# Shaping an antibody against an Agrobacterium toxin

The target is an Agrobacterium toxin of the RelE/ParE family, part of a type II toxin-antitoxin system. The site is largely helical, with acidic side chains lying beside a hydrophobic patch, and the binder is an antibody Fv.

Target sequence: MKLRKPFWTTAAREDLFDDHIYIAVENPAAADRFVFDLEAKVRAFAERGLTGVRRDELGRGLRSFTYQKRIVVFQATEEELIVLRILHGHQDLSAIDFKQEEN

Starting Fv: VH: QVQLVQSGAEVKKPGASVKVSCKASGYNFTRSVLHWVRQAPGQGLEWMGYILIGKGLTNYHQNFKDRVTMTRDTSISTAYMELSRLRSDDTAVYYCARIGTGGTTNREMDPWGQGTTVTVSS VL: DIVMSQSPSSLSASVGDRVTITCKSSQSFSYSPVLGDPLAWYQQKPGKSPKLLIYWASIRFSGVPDRFSGSGSGTDFTLTISSLQPEDFATYYCQQRGPTTTFGQGTKLEIK

Co-folded model of the target and the binder:
């Protein structure tokens, strides 16, 4: 198993921001807890070298895991677990652009 | 192309109400959060609240909670902000704005409407 | 409410100057140390709606010239224009982006 560091793309951070607002309208404490717990889950995946579910149909080398009705799509390198998107489980994944931004 | 197009300028007397519309196009309106922000002449930006379009749930700033109502009609992709019991210091430009992406297929961020001037004078 | 205080309230500078505008919050508003601070900067020209320049404290929005940069964390944030251009005459606002949001009072930038 390879120890990795988590890296959150701009798109993933915006997805998480949108999720926080969506939950917070009814329950601000639950929104804060969701963000904290998801960050901890991603860190555990990275540090434990977990591989999740293969998603090559969405893009070469993509992987995912689920958390609280969300699909976390990521890519792993030798040094990093790169969180690309955090998607709601009802979305059409085939329509989503998973390309990482160039900078 | 993502656009927010607002209703035209209004002149009101103190005590009246105003309802400003904001029509969205080019993105998934139902999965978005729409903010309302106003700007009095020569002043800064003042956040009024937001509406979560899909659920119709609102979060109002405390200064407006008793007088503002934010609604939407998803069938015509239009949001509304109504401010009641108008005072002269409610004279401002009122903006609707989408903050954040609100979704996974539209990566445009922070479109603002062109603004609606509301003038309250006796 | 989280109060966002900008400094200076106004300034004048020449084309080519390096300009720095600061924004201080009354308290921390970050979601987490990993994701950073949801702090945005806007440019507004007279008669126009605000336009996003920077979000997440330091990320330039698409199409924004690279002379604009944002930095800072916690309660202290900075917008820098590395080489001022004539079209940069505007008022600049910072914004904290939480479940409730607040704007700074604005900084008016005039070109000499």
């Amino acid at each position: 198993m390879k120890l990795r560091k988590p890296f959150w793309t701009t798109a993933a951070r915006e997805d998480l921001f949108d999720d926080h607002i969506y939950i917070a309208v009814e329950n601000p404490a639950a929104a804060d807890r969701f963000v904290f717990d998801l960050e901890a889950k991603v860190r555990a995946f990275a540090e434990r070298g977990l591989t999740g579910v293969r998603r090559d149909e969405l893009g070469r080398g993509l992987r995912s895991f689920t958390y609280q009705k969300r699909i976390v799509v990521f890519q792993a390198t030798e040094e990093e677990l790169i969180v690309l998107r955090i998607l709601h489980g009802h979305q059409d994944l085939s329509a989503i652009d998973f390309k990482q931004e160039e900078n | 192309q993502v656009q927010l197009v607002q209703s035209g300028a209004e002149v009101k007397k103190p005590g009246a109400s105003v309802k400003v519309s904001c029509k969205a196009s080019g993105y998934n309106f139902t999965r978005s959060v729409l903010h309302w922000v106003r700007q009095a002449p020569g002043q800064g930006l003042e956040w009024m609240g937001y509406i979560l379009i899909g659920k119709g749930l609102t979060n109002y700033h405390q200064n407006f909670k008793d007088r503002v109502t934010m609604t939407r009609d998803t069938s015509i992709s239009t949001a509304y902000m109504e401010l009641s019991r108008l005072r002269s210091d409610d004279t401002a430009v009122y903006y609707c704005a989408r903050i954040g992406t609100g979704g996974t297929t539209n990566r445009e961020m922070d479109p603002w409407g062109q603004g609606t001037t509301v003038t309250v004078s006796s | 409410d989280i109060v966002m205080s900008q400094s200076p309230s106004s300034l004048s500078a020449s084309v080519g100057d390096r300009v720095t505008i600061t924004c201080k919050s009354s308290q921390s508003f970050s979601y987490s140390p990993v994701l950073g601070d949801p702090l945005a900067w806007y440019q507004q020209k007279p008669g126009k709606s605000p336009k996003l320049l920077i979000y997440w404290a330091s990320i330039r929005f698409s199409g924004v010239p690279d002379r604009f940069s944002g930095s800072g964390s916690g309660t202290d944030f900075t917008l820098t224009i590395s080489s001022l251009q004539p079209e940069d005459f505007a008022t600049y606002y910072c914004q904290q982006r939480g479940p409730t949001t607040t704007f700074g009072q604005g900084t008016k930038l005039e070109i000499k």

Every structure and binding outcome here is a computed prediction, and none comes from an experiment. Binder residues are marked HC (heavy chain) or LC (light chain), and unmarked residues belong to the target. Numbering runs sequentially along each chain and follows no antibody scheme. Each design is built on the best one so far, the incumbent, and compared with it.

## CDR-H3 and the target's D18

The first design is HC T101I/G102L/R107E, all in CDR-H3. In the starting Fv, HC T101 and the backbone of HC G102 hydrogen-bond to D18, while HC R107 forms a salt bridge with the target's E101. The variant is predicted to perform far worse than the incumbent. No reliable pose emerges, so the cause is uncertain, but adding greasy groups beside one carboxylate and a negative charge beside another is a plausible mismatch.

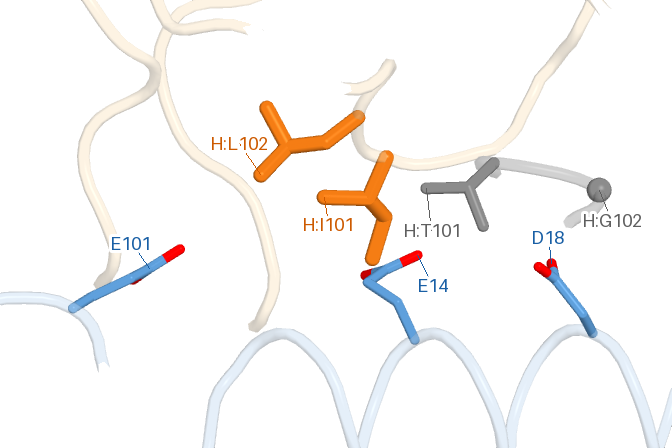
HC T101I/G102L laid onto the incumbent's pose, with old side chains in gray, new ones in orange, and target E14, D18 and E101 in blue. Here and below, any dashes link polar atoms that lie close in one sampled model; the text follows the consensus of the predictions, so the two can differ.

HC T101V changes only the threonine that bonds to D18, trading its hydroxyl for a methyl. The computed verdict is worse binding. Valine hardly reaches D18, and since the two side chains are nearly the same size, the lost polarity is the likely cause.

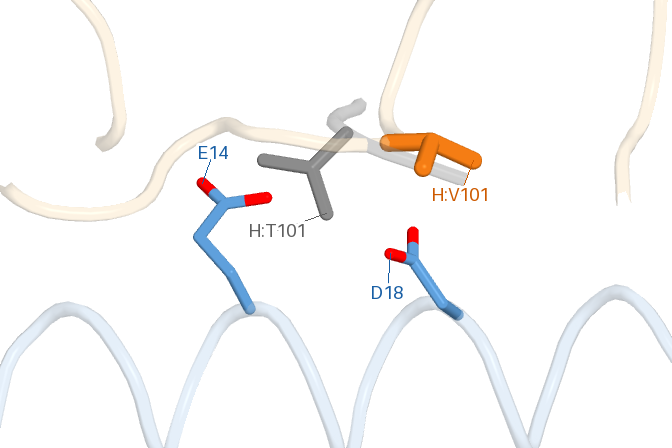
HC T101V beside target E14 and D18.

## CDR-H2 and the edges of the site

Next comes HC L52N with LC R97F. The CDR-H2 leucine rests on Y22 and V25, and the CDR-L3 arginine lies against F17. With these edits, the Fv is expected to bind worse. Both new residues keep those partners, but HC M109 leaves E14 and LC Y55 leaves T10. Asparagine may suit a hydrophobic patch poorly, or the acidic site may miss the arginine's charge.

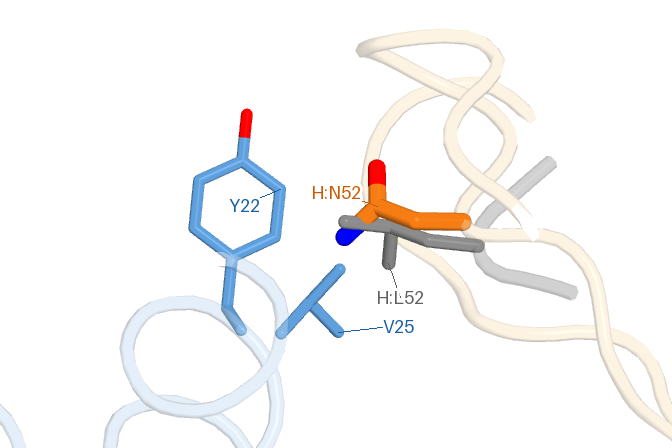
HC L52N with target Y22 and V25.

HC R31F/L57Y is paired with LC S32R. HC R31 has no stable partner, HC L57 sits on V25 and E26, and LC S32 hydrogen-bonds to E39. The combination destabilizes the modelled complex. The tyrosine adds a hydrogen bond to E26, but the salt bridge from HC K55 to E26 disappears, and neither HC F31 nor LC R32 holds the target. The polar losses may outweigh the gain.

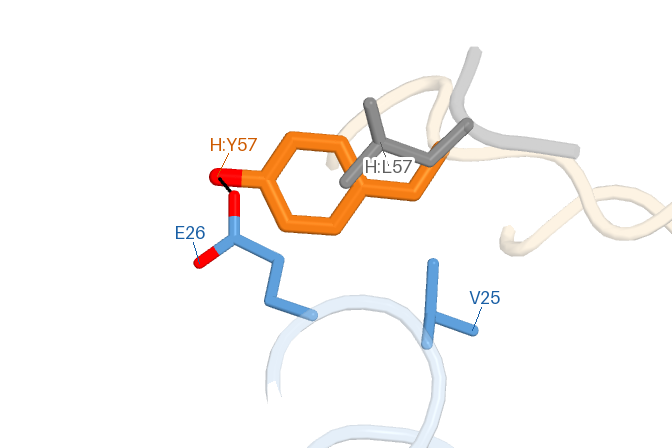
HC L57Y with target V25 and E26.

HC T104I alters a CDR-H3 residue that only grazes R85. Following the edit, the Fv is predicted to bind about as strongly as before. Isoleucine is just as loosely engaged, and small gains and losses elsewhere appear to cancel.

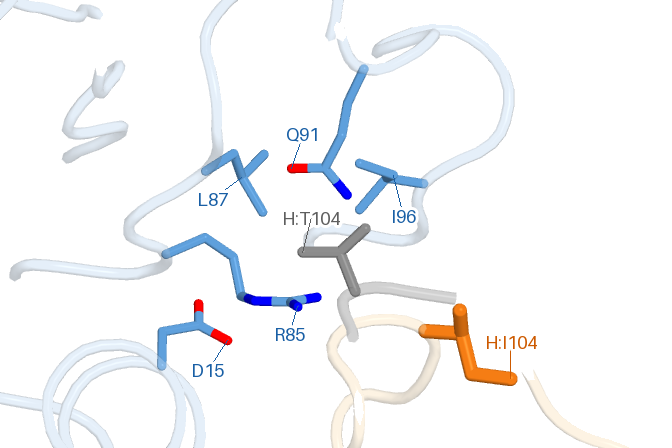
HC T104I among target D15, R85, L87, Q91 and I96.

HC K55H/G102Y with LC S32N changes the residues behind the E26 salt bridge, the backbone bond to D18 and the hydrogen bond to E39, respectively. This variant is computed to perform far worse than the incumbent. It has no trustworthy pose to inspect. A bulky ring replacing glycine could distort CDR-H3, and histidine is a poor substitute for lysine's charge, but no single edit can be blamed.

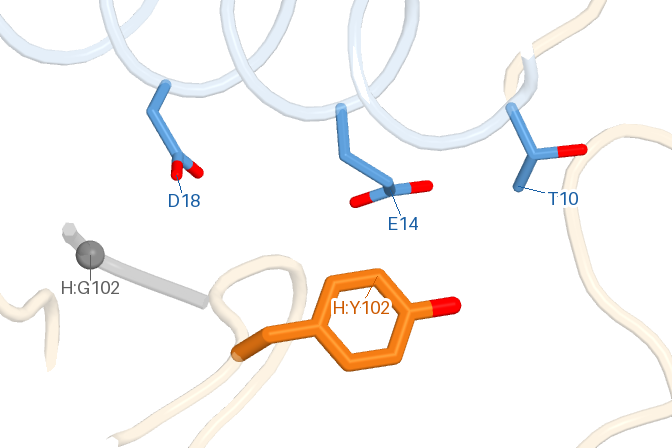
HC G102Y laid onto the incumbent's pose, near target T10, E14 and D18.

HC L52Y with LC V34A enlarges the leucine on Y22 and V25 and trims a CDR-L1 valine that skims W8 and E39. Predicted binding holds roughly steady. Tyrosine covers the same residues as leucine, and alanine settles against E39. HC position 52 seems to accept different shapes if they offer a hydrophobic surface.

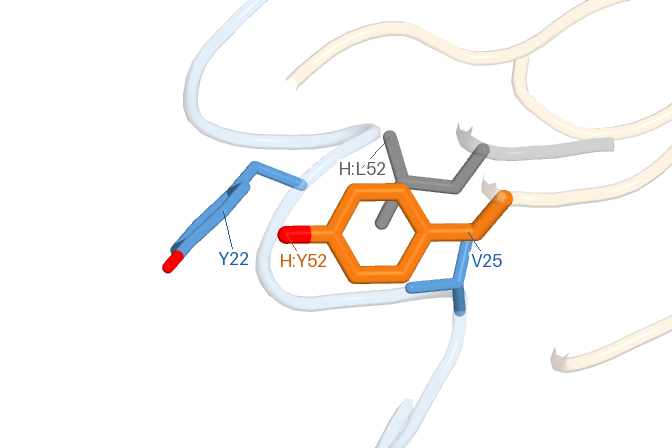
HC L52Y with target Y22 and V25.

HC T104H with LC S32K revisits the threonine near R85 and the serine bonded to E39. If both edits are made, the Fv is expected to bind about equally well. Histidine merely brushes R85 and I96, and lysine finds no lasting partner. The bond to E39 looks dispensable, and a positive charge placed nearby does not automatically form a salt bridge.

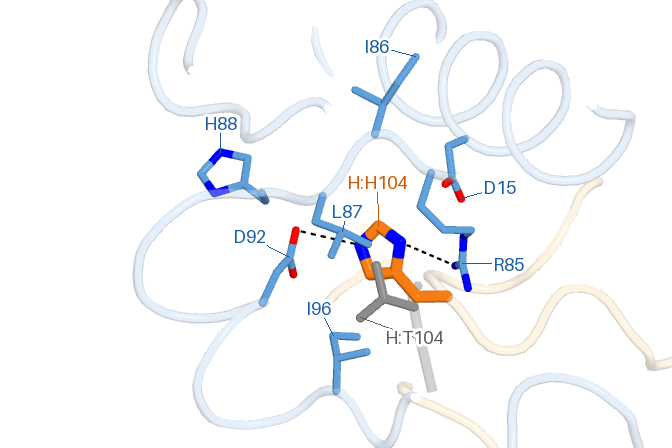
HC T104H with nearby target residues, including D15, R85, H88 and I96.

## The helix face around E14 and F17

HC T101R with LC I59V replaces the threonine bonded to D18 and shortens a CDR-L2 residue resting on T10. The pair stabilizes the modelled complex and is carried forward as the new incumbent. Valine stays on T10, while HC R101 lies against E14 and makes a backbone hydrogen bond with it. LC W56 also packs against E14. A long, positive side chain plausibly suits this acidic stretch despite the nearby R85, though the edits are not tested separately.

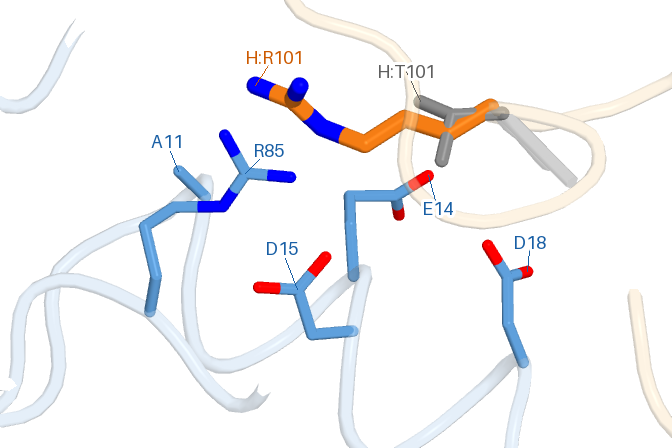
HC T101R with target A11, E14, D15, D18 and R85.

HC G100L with LC R97D changes a glycine at the fringe of E14 and the arginine on F17. Afterward, the Fv is predicted to bind far more weakly. It cannot be placed on the target with confidence. Aspartate may be repelled by the acidic helix, and leucine may crowd a polar spot.

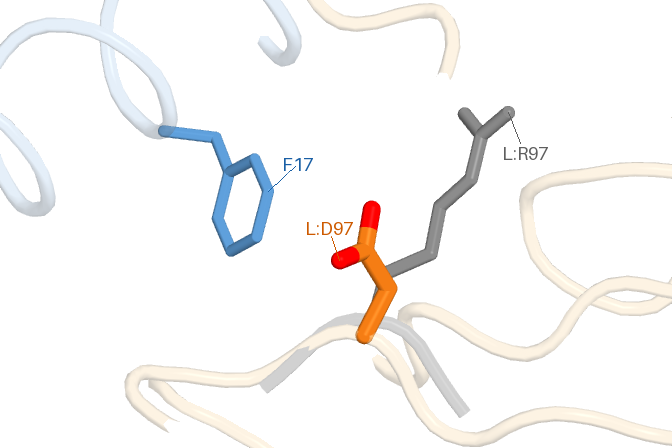
LC R97D with target F17.

## CDR-L1 beside F17 and H20

LC Y31L swaps the tyrosine lying on F17 and H20 for a smaller, aliphatic residue. The variant is computed to perform better and becomes the incumbent. Leucine keeps both partners, and LC L35 now reaches F17 too. The smaller side chain probably lets the loop fit more closely around that ring.

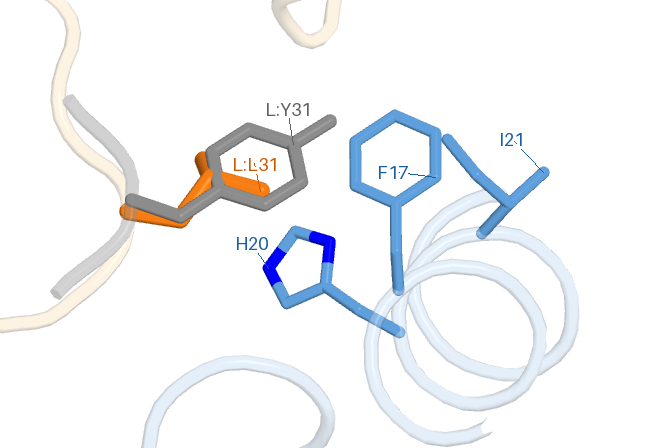
LC Y31L with target F17, H20 and I21.

LC P33G replaces a proline that has no consistent contact with the target. The predicted verdict is weaker binding. Glycine makes no contact either, but LC L31 loses H20 and HC R31 loses Q91, although LC V34 gains a backbone bond to R13. Proline restricts the backbone, so it may help by holding CDR-L1 in shape.

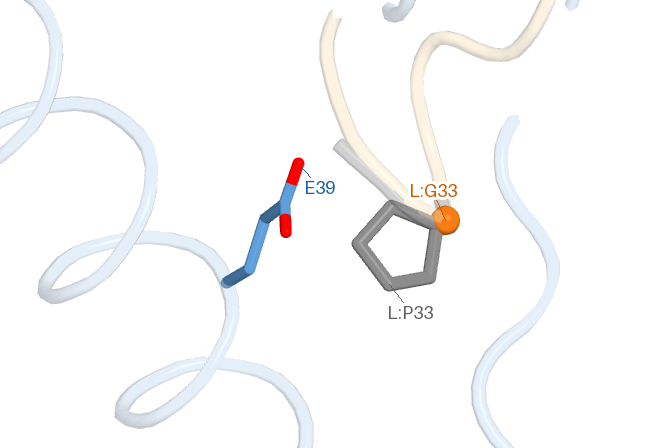
LC P33G with target E39.

## CDR-H3, CDR-L3 and their neighbors

HC G100N/D110R with LC P99L edits residues that make little contact in the incumbent: the glycine grazes E14, and the others have no firm partner. With these changes, the Fv is expected to bind better, and all three are kept. HC N100 hydrogen-bonds to D18, HC R110 forms a salt bridge with E14, and LC L99 covers H20, A24 and P28. LC R97 also pairs with E14, though HC E108 comes close to the like-charged target E101. Each new side chain matches the chemistry facing it, so any or all may contribute.

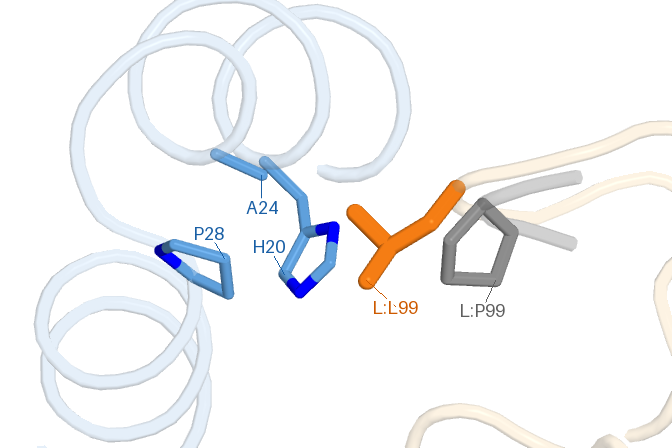
LC P99L with target H20, A24 and P28.

HC R101S comes with LC P38N/V59I. By now the arginine contacts A11 and E14, forms a salt bridge with the target's E101 and sits near R85. LC P38 rests on F17, while LC V59 skirts T10, R13 and N103. The edits leave the modelled complex about as stable, and the incumbent stays. Serine still touches E14, asparagine loosens from F17, isoleucine grazes T10, and LC R97 loses E14 and F17. New packing of HC Y50 on V25 and HC R107 on A11 may compensate, as may relief of the repulsion from R85.

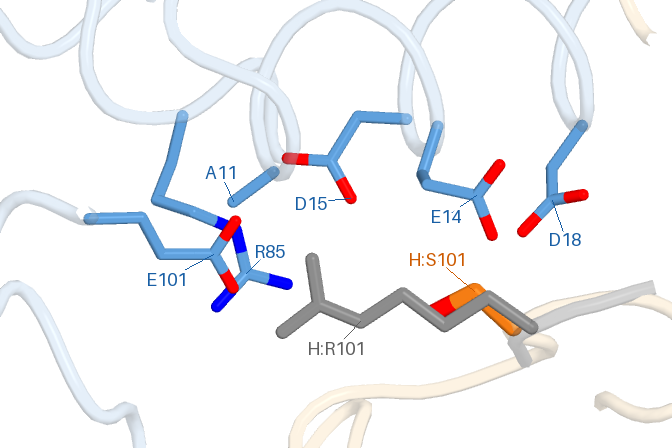
HC R101S with target A11, E14, D15, D18, R85 and E101.

HC L52I/T104V with LC V34I makes modest changes in shape. HC L52 lies on Y22 and V25, HC T104 now on I96, and LC V34 on W8 and E39. Following these edits, predicted binding is about as strong as before, so the incumbent remains. HC I52 keeps its partners, HC V104 lets go of I96, and LC I34 retains only W8. The lost contacts probably contribute little.

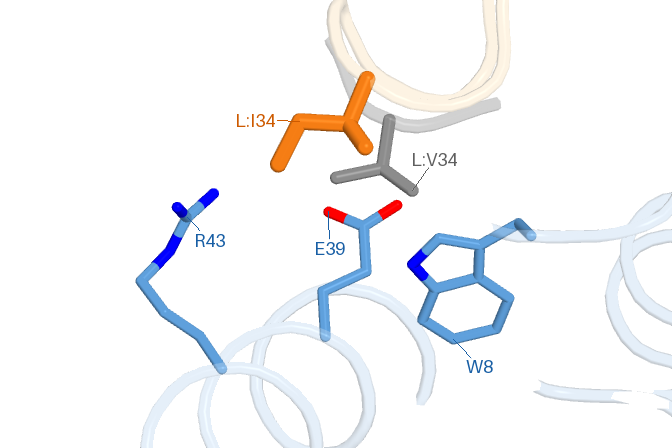
LC V34I with target W8, E39 and R43.

HC G102L with LC R97M replaces the glycine whose backbone bonds to D18 and the arginine that engages E14 and F17. The variant is predicted to perform worse than the incumbent. Leucine preserves the backbone bond and adds packing on D18, while methionine keeps F17 but cannot form the salt bridge. That missing charge is a plausible cause, although HC R101 now pairs with E14 and losing the glycine may carry its own cost.

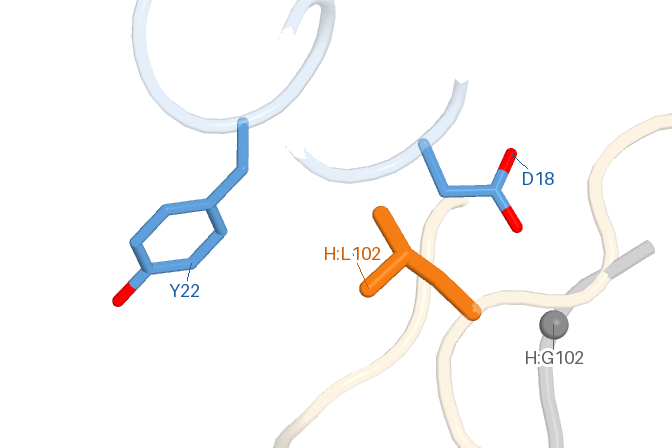
HC G102L with target D18 and Y22.

## The whole interface

The best design carries HC G100N/T101R/D110R and LC Y31L/I59V/P99L. It is predicted to bind far better than the starting Fv, and its interface is modelled with confidence.

Final Fv: VH: QVQLVQSGAEVKKPGASVKVSCKASGYNFTRSVLHWVRQAPGQGLEWMGYILIGKGLTNYHQNFKDRVTMTRDTSISTAYMELSRLRSDDTAVYYCARINRGGTTNREMRPWGQGTTVTVSS VL: DIVMSQSPSSLSASVGDRVTITCKSSQSFSLSPVLGDPLAWYQQKPGKSPKLLIYWASVRFSGVPDRFSGSGSGTDFTLTISSLQPEDFATYYCQQRGLTTTFGQGTKLEIK

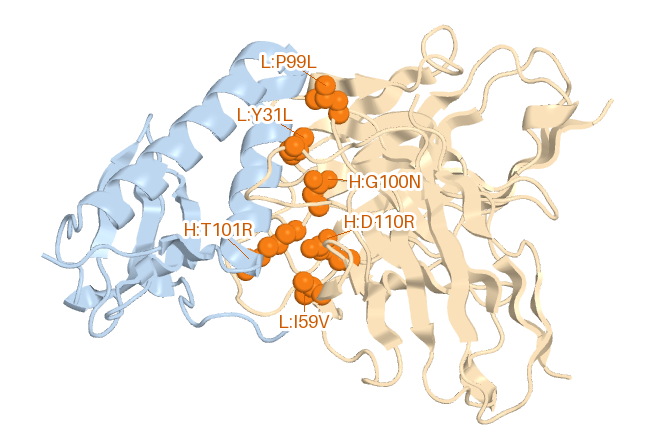
The final complex, with the target in pale blue, the binder in pale orange and side chains that differ from the start as orange spheres.

The predictions favor a binder that meets E14 and D18 with positive charge and hydrogen bonds. Arginines at HC 110 and LC 97 join LC W56 around E14, asparagine at HC 100 and the backbone of HC G102 bond to D18, and HC 101 does best with a polar or positive side chain. Along the neighboring patch, they favor hydrophobic residues: leucine at LC 31 on F17 and H20, leucine at LC 99 on H20, A24 and P28, and leucine, isoleucine or tyrosine at HC 52 on Y22 and V25. HC K55 adds a salt bridge to E26, while HC 104 and LC 34 tolerate variation.

They disfavor valine at HC 101 and glycine in place of LC P33. Every design that replaces HC G102 or LC R97 also fares worse in the models, always alongside other edits, so the cautious choice is to keep both.